# A minibinder against a putative phospholipid N-methyltransferase

The target was a putative phospholipid N-methyltransferase from Verrucomicrobiota, or possibly one domain of it.

Target sequence: MHFILAGLFQHMQTGAVVPSQRFLIGKMLAPVPPDYQGRVVELGAGCGPLTLRLASKCPAARVLACEINPVLARDLRSHIKARGLGERVEVVSQPAQRLLSRLGRAEVEPVDFIISGIPLANLGGEKARALIGTISRTLTRGGMYIQFQHSLLDRKRIHSVFPKLRTVPAFLNFPPAFVYYAQH

The starting binder was a 70-residue helical miniprotein: MKEIKELEKEAKKEIKAAKSLDEVLKYQEKYIKILKEGKEKYKDDPEKYKAFMKAMAAIEDELEKAFNKN

Predicted complex (target, then binder):
């Protein structure tokens, strides 16, 4: 049984991207141009390894990082302050669904990229579908949903909402991962 | 530095020759172990650490190509 194709990694799934996951982070950020000047929303930011890499790669981007765990959110805010990034990186500690619903209603600046480390398998089928649907409604028409998982089990669920779906492996990651690039 | 260059060369050669998804996954298991060991081995030598991580990035690219091919 191939651990990539099976649910072997279900018990290893976490919402946080750790600092030692250089290759996974690189693939998740690959679609965001370095000169991008718009807003990027990150769901499940953890203590911010992807958040900080994004801010470094894209110095003109405005980053909205969502992390429901208040301890992790506080740690991320501390890292942001230490690096002088507070003017363009904001951390909110709330459920991703609530944040995204608020952005969709507010008629604020368009969201071209939503990057998620939230483990879809941990949500269950109905909640995962609801989150993916809300992500789709929040993105601009040309926007991209970027998600990683440690299996291919949720690929069909994402594809049911996003007709354009590309999957890229991150093999030299612990545990191994797949990055999904989803577009309307 | 010579050992790191040989590692990359040998890895690319065998990964390029992979003929099935099973072989790609076998090499993934091999090279993730090498990555973990090398990060510890070179942690106190910044020049070798940088060279090692660059080699591992090239190996990751080769694994991706082999996966897409099979």
């Amino acid at each position: 049984m191939h651990f990539i194709l099976a649910g072997l990694f279900q018990h290893m799934q976490t919402g946080a991207v750790v600092p030692s996951q250089r290759f996974l982070i690189g693939k998740m950020l690959a679609p965001v141009p370095p000169d991008y000047q718009g807003r990027v929303v990150e769901l499940g930011a953890g203590c911010g390894p992807l958040t900080l890499r994004l801010a470094s790669k894209c110095p003109a981007a405005r980053v909205l990082a969502c992390e429901i765990n208040p301890v992790l959110a506080r740690d991320l805010r501390s890292h942001i302050k230490a690096r002088g990034l507070g003017e363009r990186v904001e951390v909110v500690s709330q459920p991703a669904q609530r944040l995204l619903s608020r952005l969709g209603r507010a008629e604020v600046e368009p969201v071209d990229f939503i990057i998620s480390g939230i483990p879809l398998a941990n949500l269950g089928g109905e909640k995962a579908r609801a989150l993916i649907g809300t992500i789709s409604r929040t993105l601009t028409r040309g926007g991209m949903y970027i998600q990683f998982q440690h299996s291919l089990l949720d690929r069909k669920r994402i594809h049911s909402v996003f007709p354009k779906l590309r999957t890229v492996p991150a093999f030299l990651n612990f545990p191994p991962a797949f990055v999904y690039y989803a577009q309307h | 530095m010579k050992e790191i260059k040989e590692l990359e060369k040998e890895a690319k050669k065998e990964i390029k020759a992979a003929k099935s998804l099973d072989e790609v996954l076998k090499y993934q298991e091999k090279y993730i172990k090498i990555l973990k060991e090398g990060k510890e081995k070179y942690k106190d030598d910044p020049e070798k650490y940088k060279a090692f991580m660059k080699a591992m990035a090239a190996i990751e690219d080769e694994l991706e190509k082999a996966f897409n091919k099979n």

The site on the target comprised a largely hydrophobic loop (F171, L172, N173, F174 and P176), the flanking strands (T167 to A170, and F178), a helix bearing R22, F23 and K27, and L152 from another loop.

All structures and outcomes here came from computation, and no affinity was measured. Each candidate was made by substituting binder residues in the running best, initially the starting design.

## Helices 2 and 3 at the target's loop

The binder carrying V24I/I59V/E60D was predicted to bind far less well than the running best. It had no reliable placement on the target. Binder E60 had formed a salt bridge with target K27 and hydrogen bonds to the backbone of target F171 and L172. The shorter aspartate may not have reached these partners, although the accompanying substitutions could also have contributed.

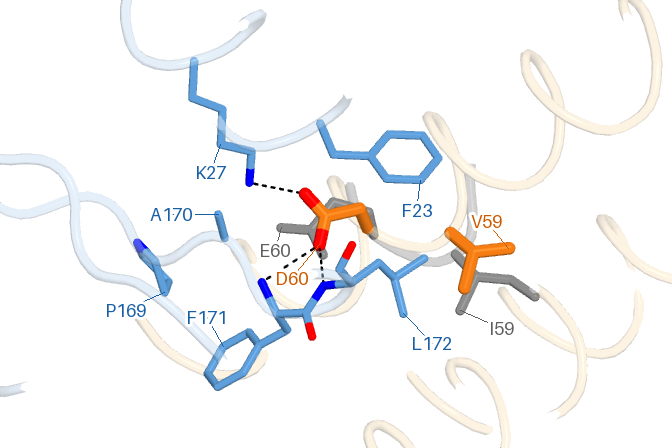
E60D and I59V near target K27, F171 and L172, with old side chains gray, new ones orange and target residues blue. In every panel, a dashed line is a polar contact in that particular model; the text counts only contacts that most of the models share.

With V24Y in place, predicted binding rose sharply. Binder V24 had rested against target F171, whereas the tyrosine found no lasting partner. The binder shifted, bringing its L21 and L25 against target L152, while its Q28 gained target F178 and lost a backbone hydrogen bond to target F171. The larger ring probably helped indirectly, through this repositioning. V24Y was carried forward.

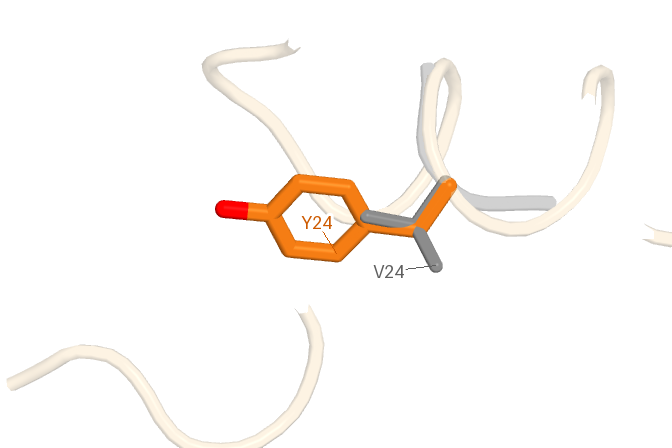
V24Y, with the old binder laid onto the new pose and no target residue close enough to draw.

The Q28S/E29Q/I32F variant engaged the target far less strongly in the model than the running best did. Binder S28 only grazed target F171 and F178, where glutamine had fitted closely, and position 29 remained outside the interface. Binder F32 added target F174 to the isoleucine's partners, but extra hydrophobic contact did not ensure a better design.

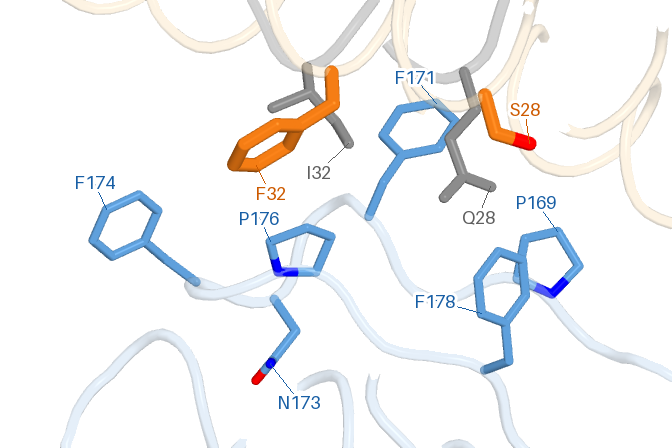
I32F and Q28S near target F171, F174, P176 and F178.

Carrying I32F alone, the binder fell far short of the running best in predicted binding. Binder I32 had lain against target F171 and P176, and with phenylalanine no dependable pose emerged. The ring apparently could not be accommodated in this background.

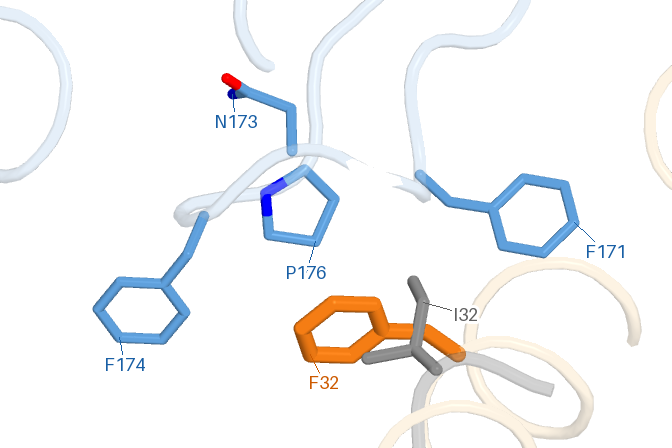
I32F near target F171, N173, F174 and P176.

With L21F/L35M/A57V in place, computed binding fell steeply. Binder F21 kept target L152 and added R155, while positions 35 and 57 retained their partners. Elsewhere, the salt bridge from binder D61 to target K27 disappeared, as did the contact of binder M56 with target F171. The new side chains may have disturbed the wider fit, but none could be singled out.

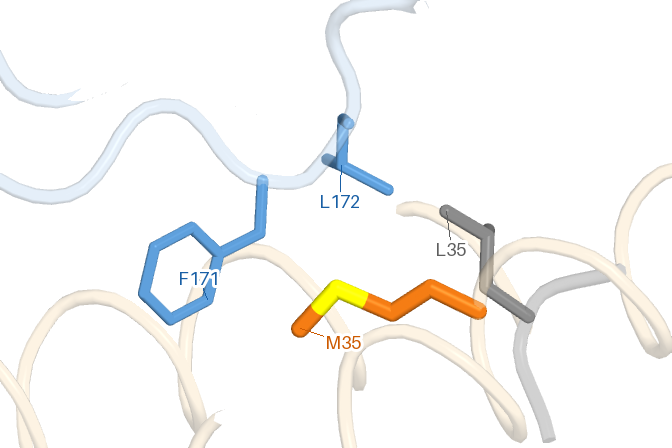
L35M near target F171 and L172.

The I32F/L63A/N70F variant was predicted to engage the target more strongly than the running best did. The pose shifted, and binder position 32 moved from target F171 and P176 to N173 and F174. Binder A63 still touched target F171, now joined by binder I15 and Y24, while binder F70 had no consistent partner. Trimming the leucine plausibly made room for the target's ring between the helices, though no candidate isolated that change. All three substitutions were kept.

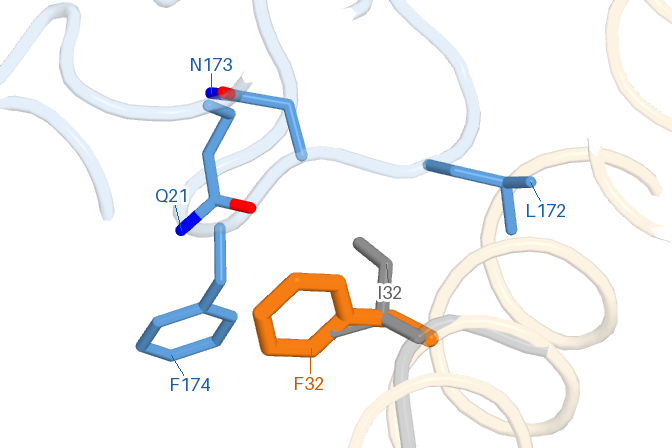
I32F near target L172, N173 and F174, with the old binder laid onto the new pose.

## The charged edge beside target K27

The binder carrying E64D was predicted to underperform the running best by a wide margin. Binder E64 had formed salt bridges with target K27 and R166 and lain along V168 and P169. Aspartate retained only the bridge to K27. Since the charge was unchanged, the extra methylene of glutamate seemed to supply necessary reach and packing.

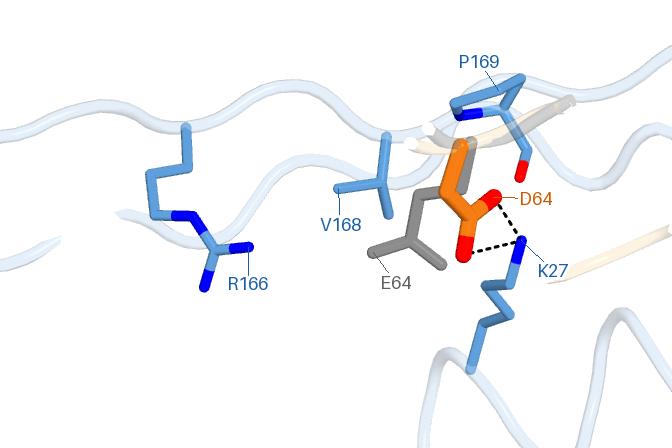
E64D near target K27, R166, V168 and P169.

## The pocket around target F171

With Y31I in place, predicted binding dropped sharply. Binder Y31 had pressed against target F171, and the variant could not be placed reliably. A short, branched side chain probably could not replace the broad aromatic surface.

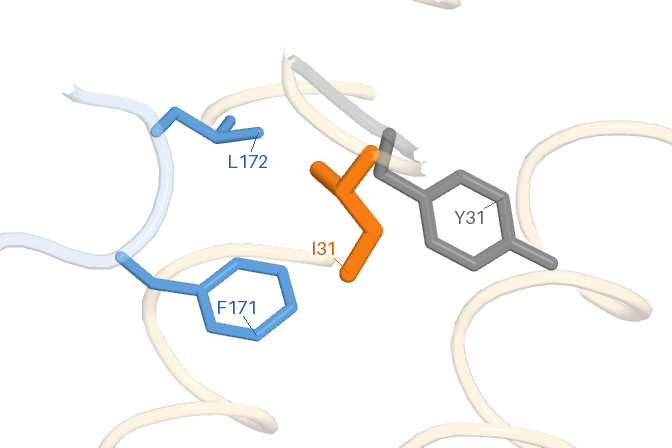
Y31I near target F171 and L172, with the variant laid onto the earlier pose.

The F32I variant was modelled as engaging the target far less strongly than the running best did. Binder position 32 returned from target N173 and F174 to F171 and P176, and binder I15 and Y24 lost target F171. Phenylalanine, harmful by itself earlier, was thus favored alongside binder A63 and F70: its value depended on the rest of the sequence.

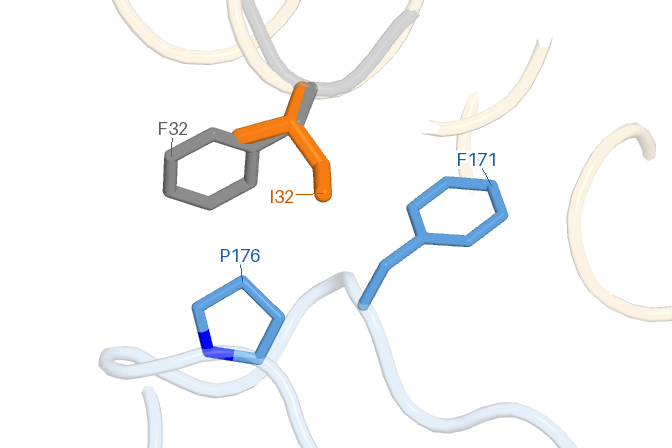
F32I near target F171 and P176, with the old binder laid onto the new pose.

Carrying Q28F/L35R/M56F, the binder trailed far behind the running best in predicted binding. No convincing complex formed. Binder Q28 had hydrogen-bonded to the backbone of target F171 and N173, while binder L35 and M56 had touched target F23 and L172, respectively. Lost hydrogen bonds, crowding, or a charge against a hydrophobic surface could each have been responsible.

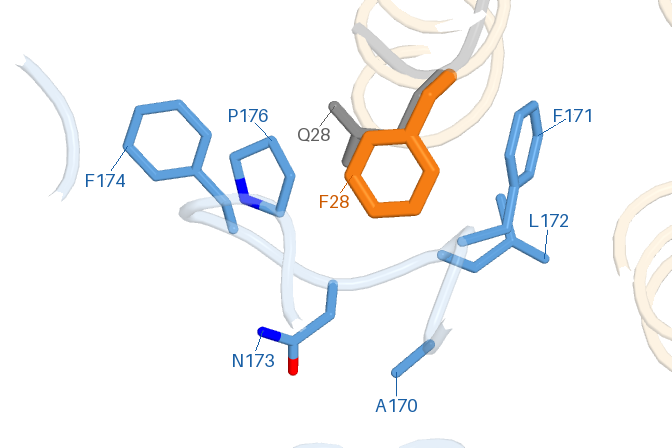
Q28F near target F171, N173 and P176, with the variant laid onto the earlier pose.

With Y24V in place, computed binding fell a long way. Binder Y24 had by now been touching target F171, but valine made no stable contact. The pose shifted, and target F171 also lost binder I15 and its hydrogen bond from binder Q28. Again, tyrosine appeared to influence how the whole binder sat.

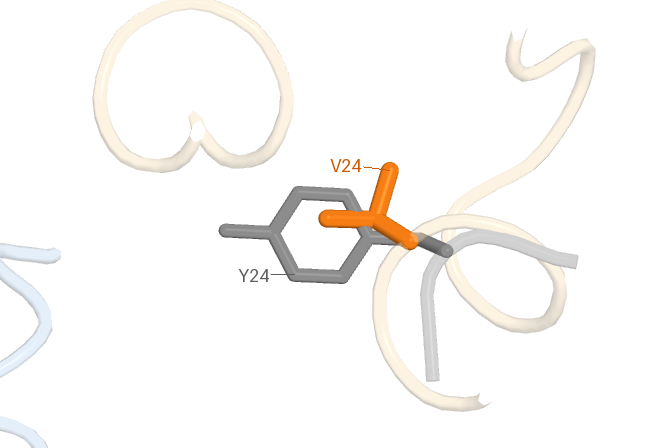
Y24V, with the old binder laid onto the new pose and no target residue near enough to show.

The Q28I variant was expected to engage the target far less strongly than the running best did. Its placement was uncertain. Isoleucine could not reproduce the glutamine's hydrogen bonds to the target loop, and its branching may have crowded that backbone.

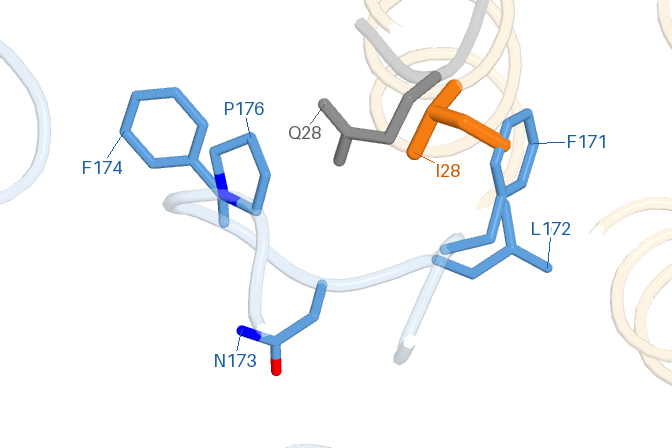
Q28I near target F171, N173 and P176, with the variant laid onto the earlier pose.

The binder carrying I15M/L21I/E60Y was predicted to bind far less well than the running best. It found no trustworthy pose. Binder I15 and L21 had touched target F171 and F3, respectively, while binder E60 had linked target K27 with the loop backbone. Losing that carboxylate was the likeliest cause, although it was not tested separately.

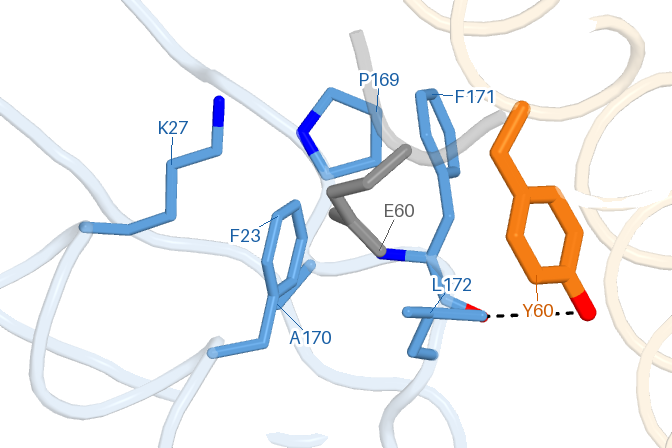
E60Y near target F23, K27, F171 and L172.

With Q28S in place, predicted binding rose. Serine gave up the hydrogen bond to target N173 but kept the one to the F171 backbone, along with contact to F171 and P176. Binder Y27 and I59 now also met target F171. A small polar residue may have let the pocket close more snugly, which suggested that the earlier Q28S/E29Q/I32F candidate had suffered from its different context. Q28S was carried forward.

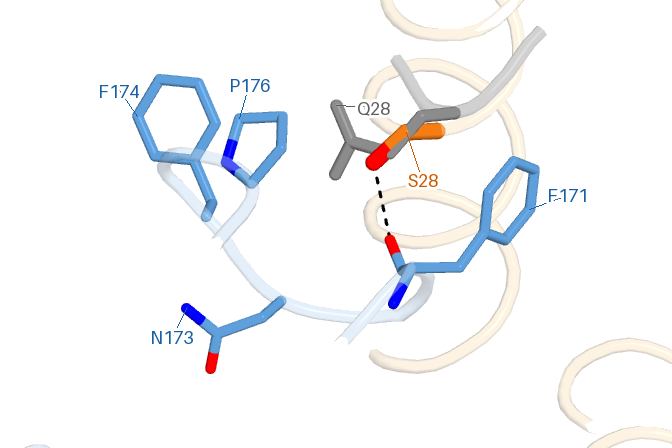
Q28S near target F171, N173, F174 and P176.

## The target's strands and adjoining loop

The E64K variant engaged the target far less strongly in the model than the running best did. Binder E64 had paired with target K27 and lain against V168 and P169, whereas lysine left the binder without a settled position. The reversed charge probably turned attraction into repulsion.

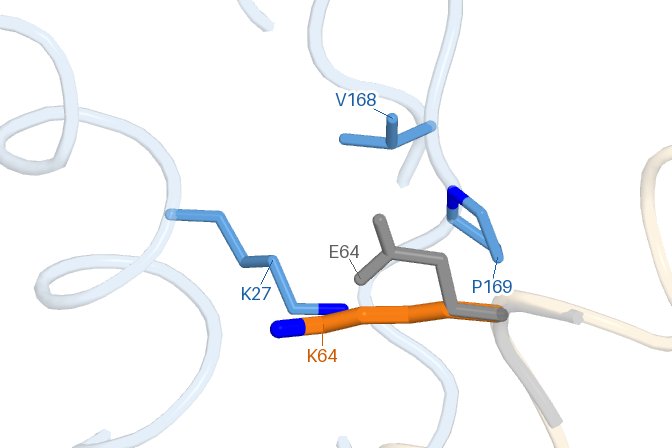
E64K near target K27, V168 and P169, with the variant laid onto the earlier pose.

Carrying Y24F/L35I/F67V, the binder underperformed the running best in predicted binding. In a shifted pose, binder position 24 exchanged target P169 and F171 for F178, and position 35 exchanged target F23 for F171 and L172. Binder V67 kept target T167 and gained a backbone hydrogen bond to R155, but lost the ring's contacts with target L152, P169 and F178. That reduced coverage may have mattered, though the three effects could not be separated.

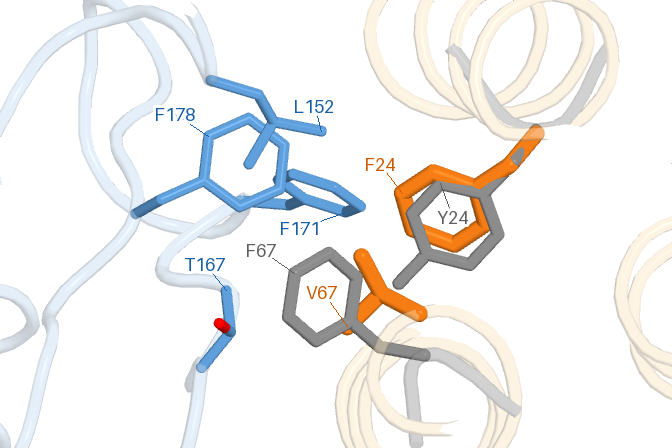
F67V and Y24F near target L152, T167, F171 and F178, with the old binder laid onto the new pose.

With S28M/M56I/A63W in place, predicted binding fell steeply. No reliable arrangement emerged. Binder S28 and A63 had both bordered target F171, and binder M56 had touched target F23 and L172. Methionine removed the serine's hydroxyl, and together with tryptophan may have filled space that the target's ring needed.

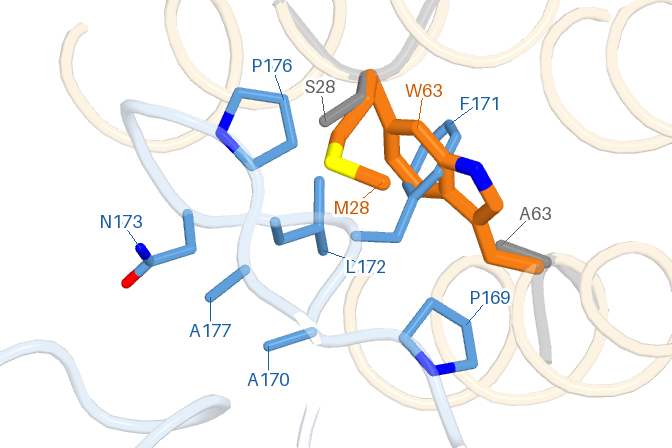
S28M and A63W near target P169, F171 and P176, with the variant laid onto the earlier pose.

## The whole interface

The best design overall carried V24Y/Q28S/I32F/L63A/N70F. It had a confidently modelled interface and was predicted to bind far better than the start.

Final sequence: MKEIKELEKEAKKEIKAAKSLDEYLKYSEKYFKILKEGKEKYKDDPEKYKAFMKAMAAIEDEAEKAFNKF

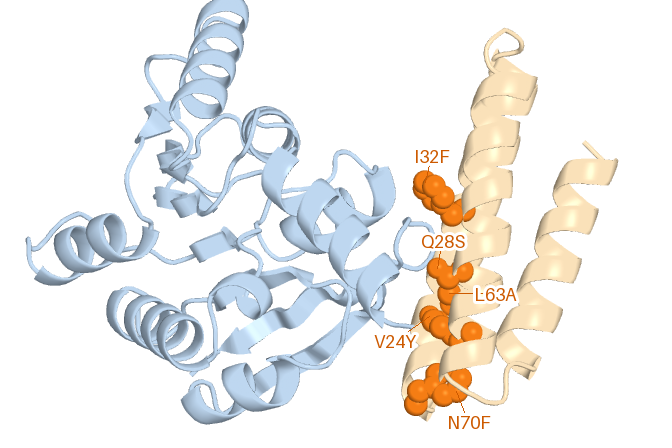
The final complex, with the target pale blue, the binder pale orange and side chains that differ from the start as orange spheres.

The predictions favored a binder that enclosed target F171, with tyrosines at binder positions 24 and 31, support from I15, Y27 and I59, and a small hydrogen-bonding serine at 28. Phenylalanine at 32 suited target L172 to F174, but was favored only in designs that also carried A63 and F70. On binder helix 3, the preferred designs kept glutamates at 60 and 64 for target K27, with E60 also holding the loop backbone. Binder L35 and M56 covered target F23, and binder F67 covered the strands, although these positions, like 60, were changed only in combinations. The predictions disfavored shortening the acidic side chains or replacing their charge, removing the aromatic rings, and putting bulky hydrophobic residues at position 28.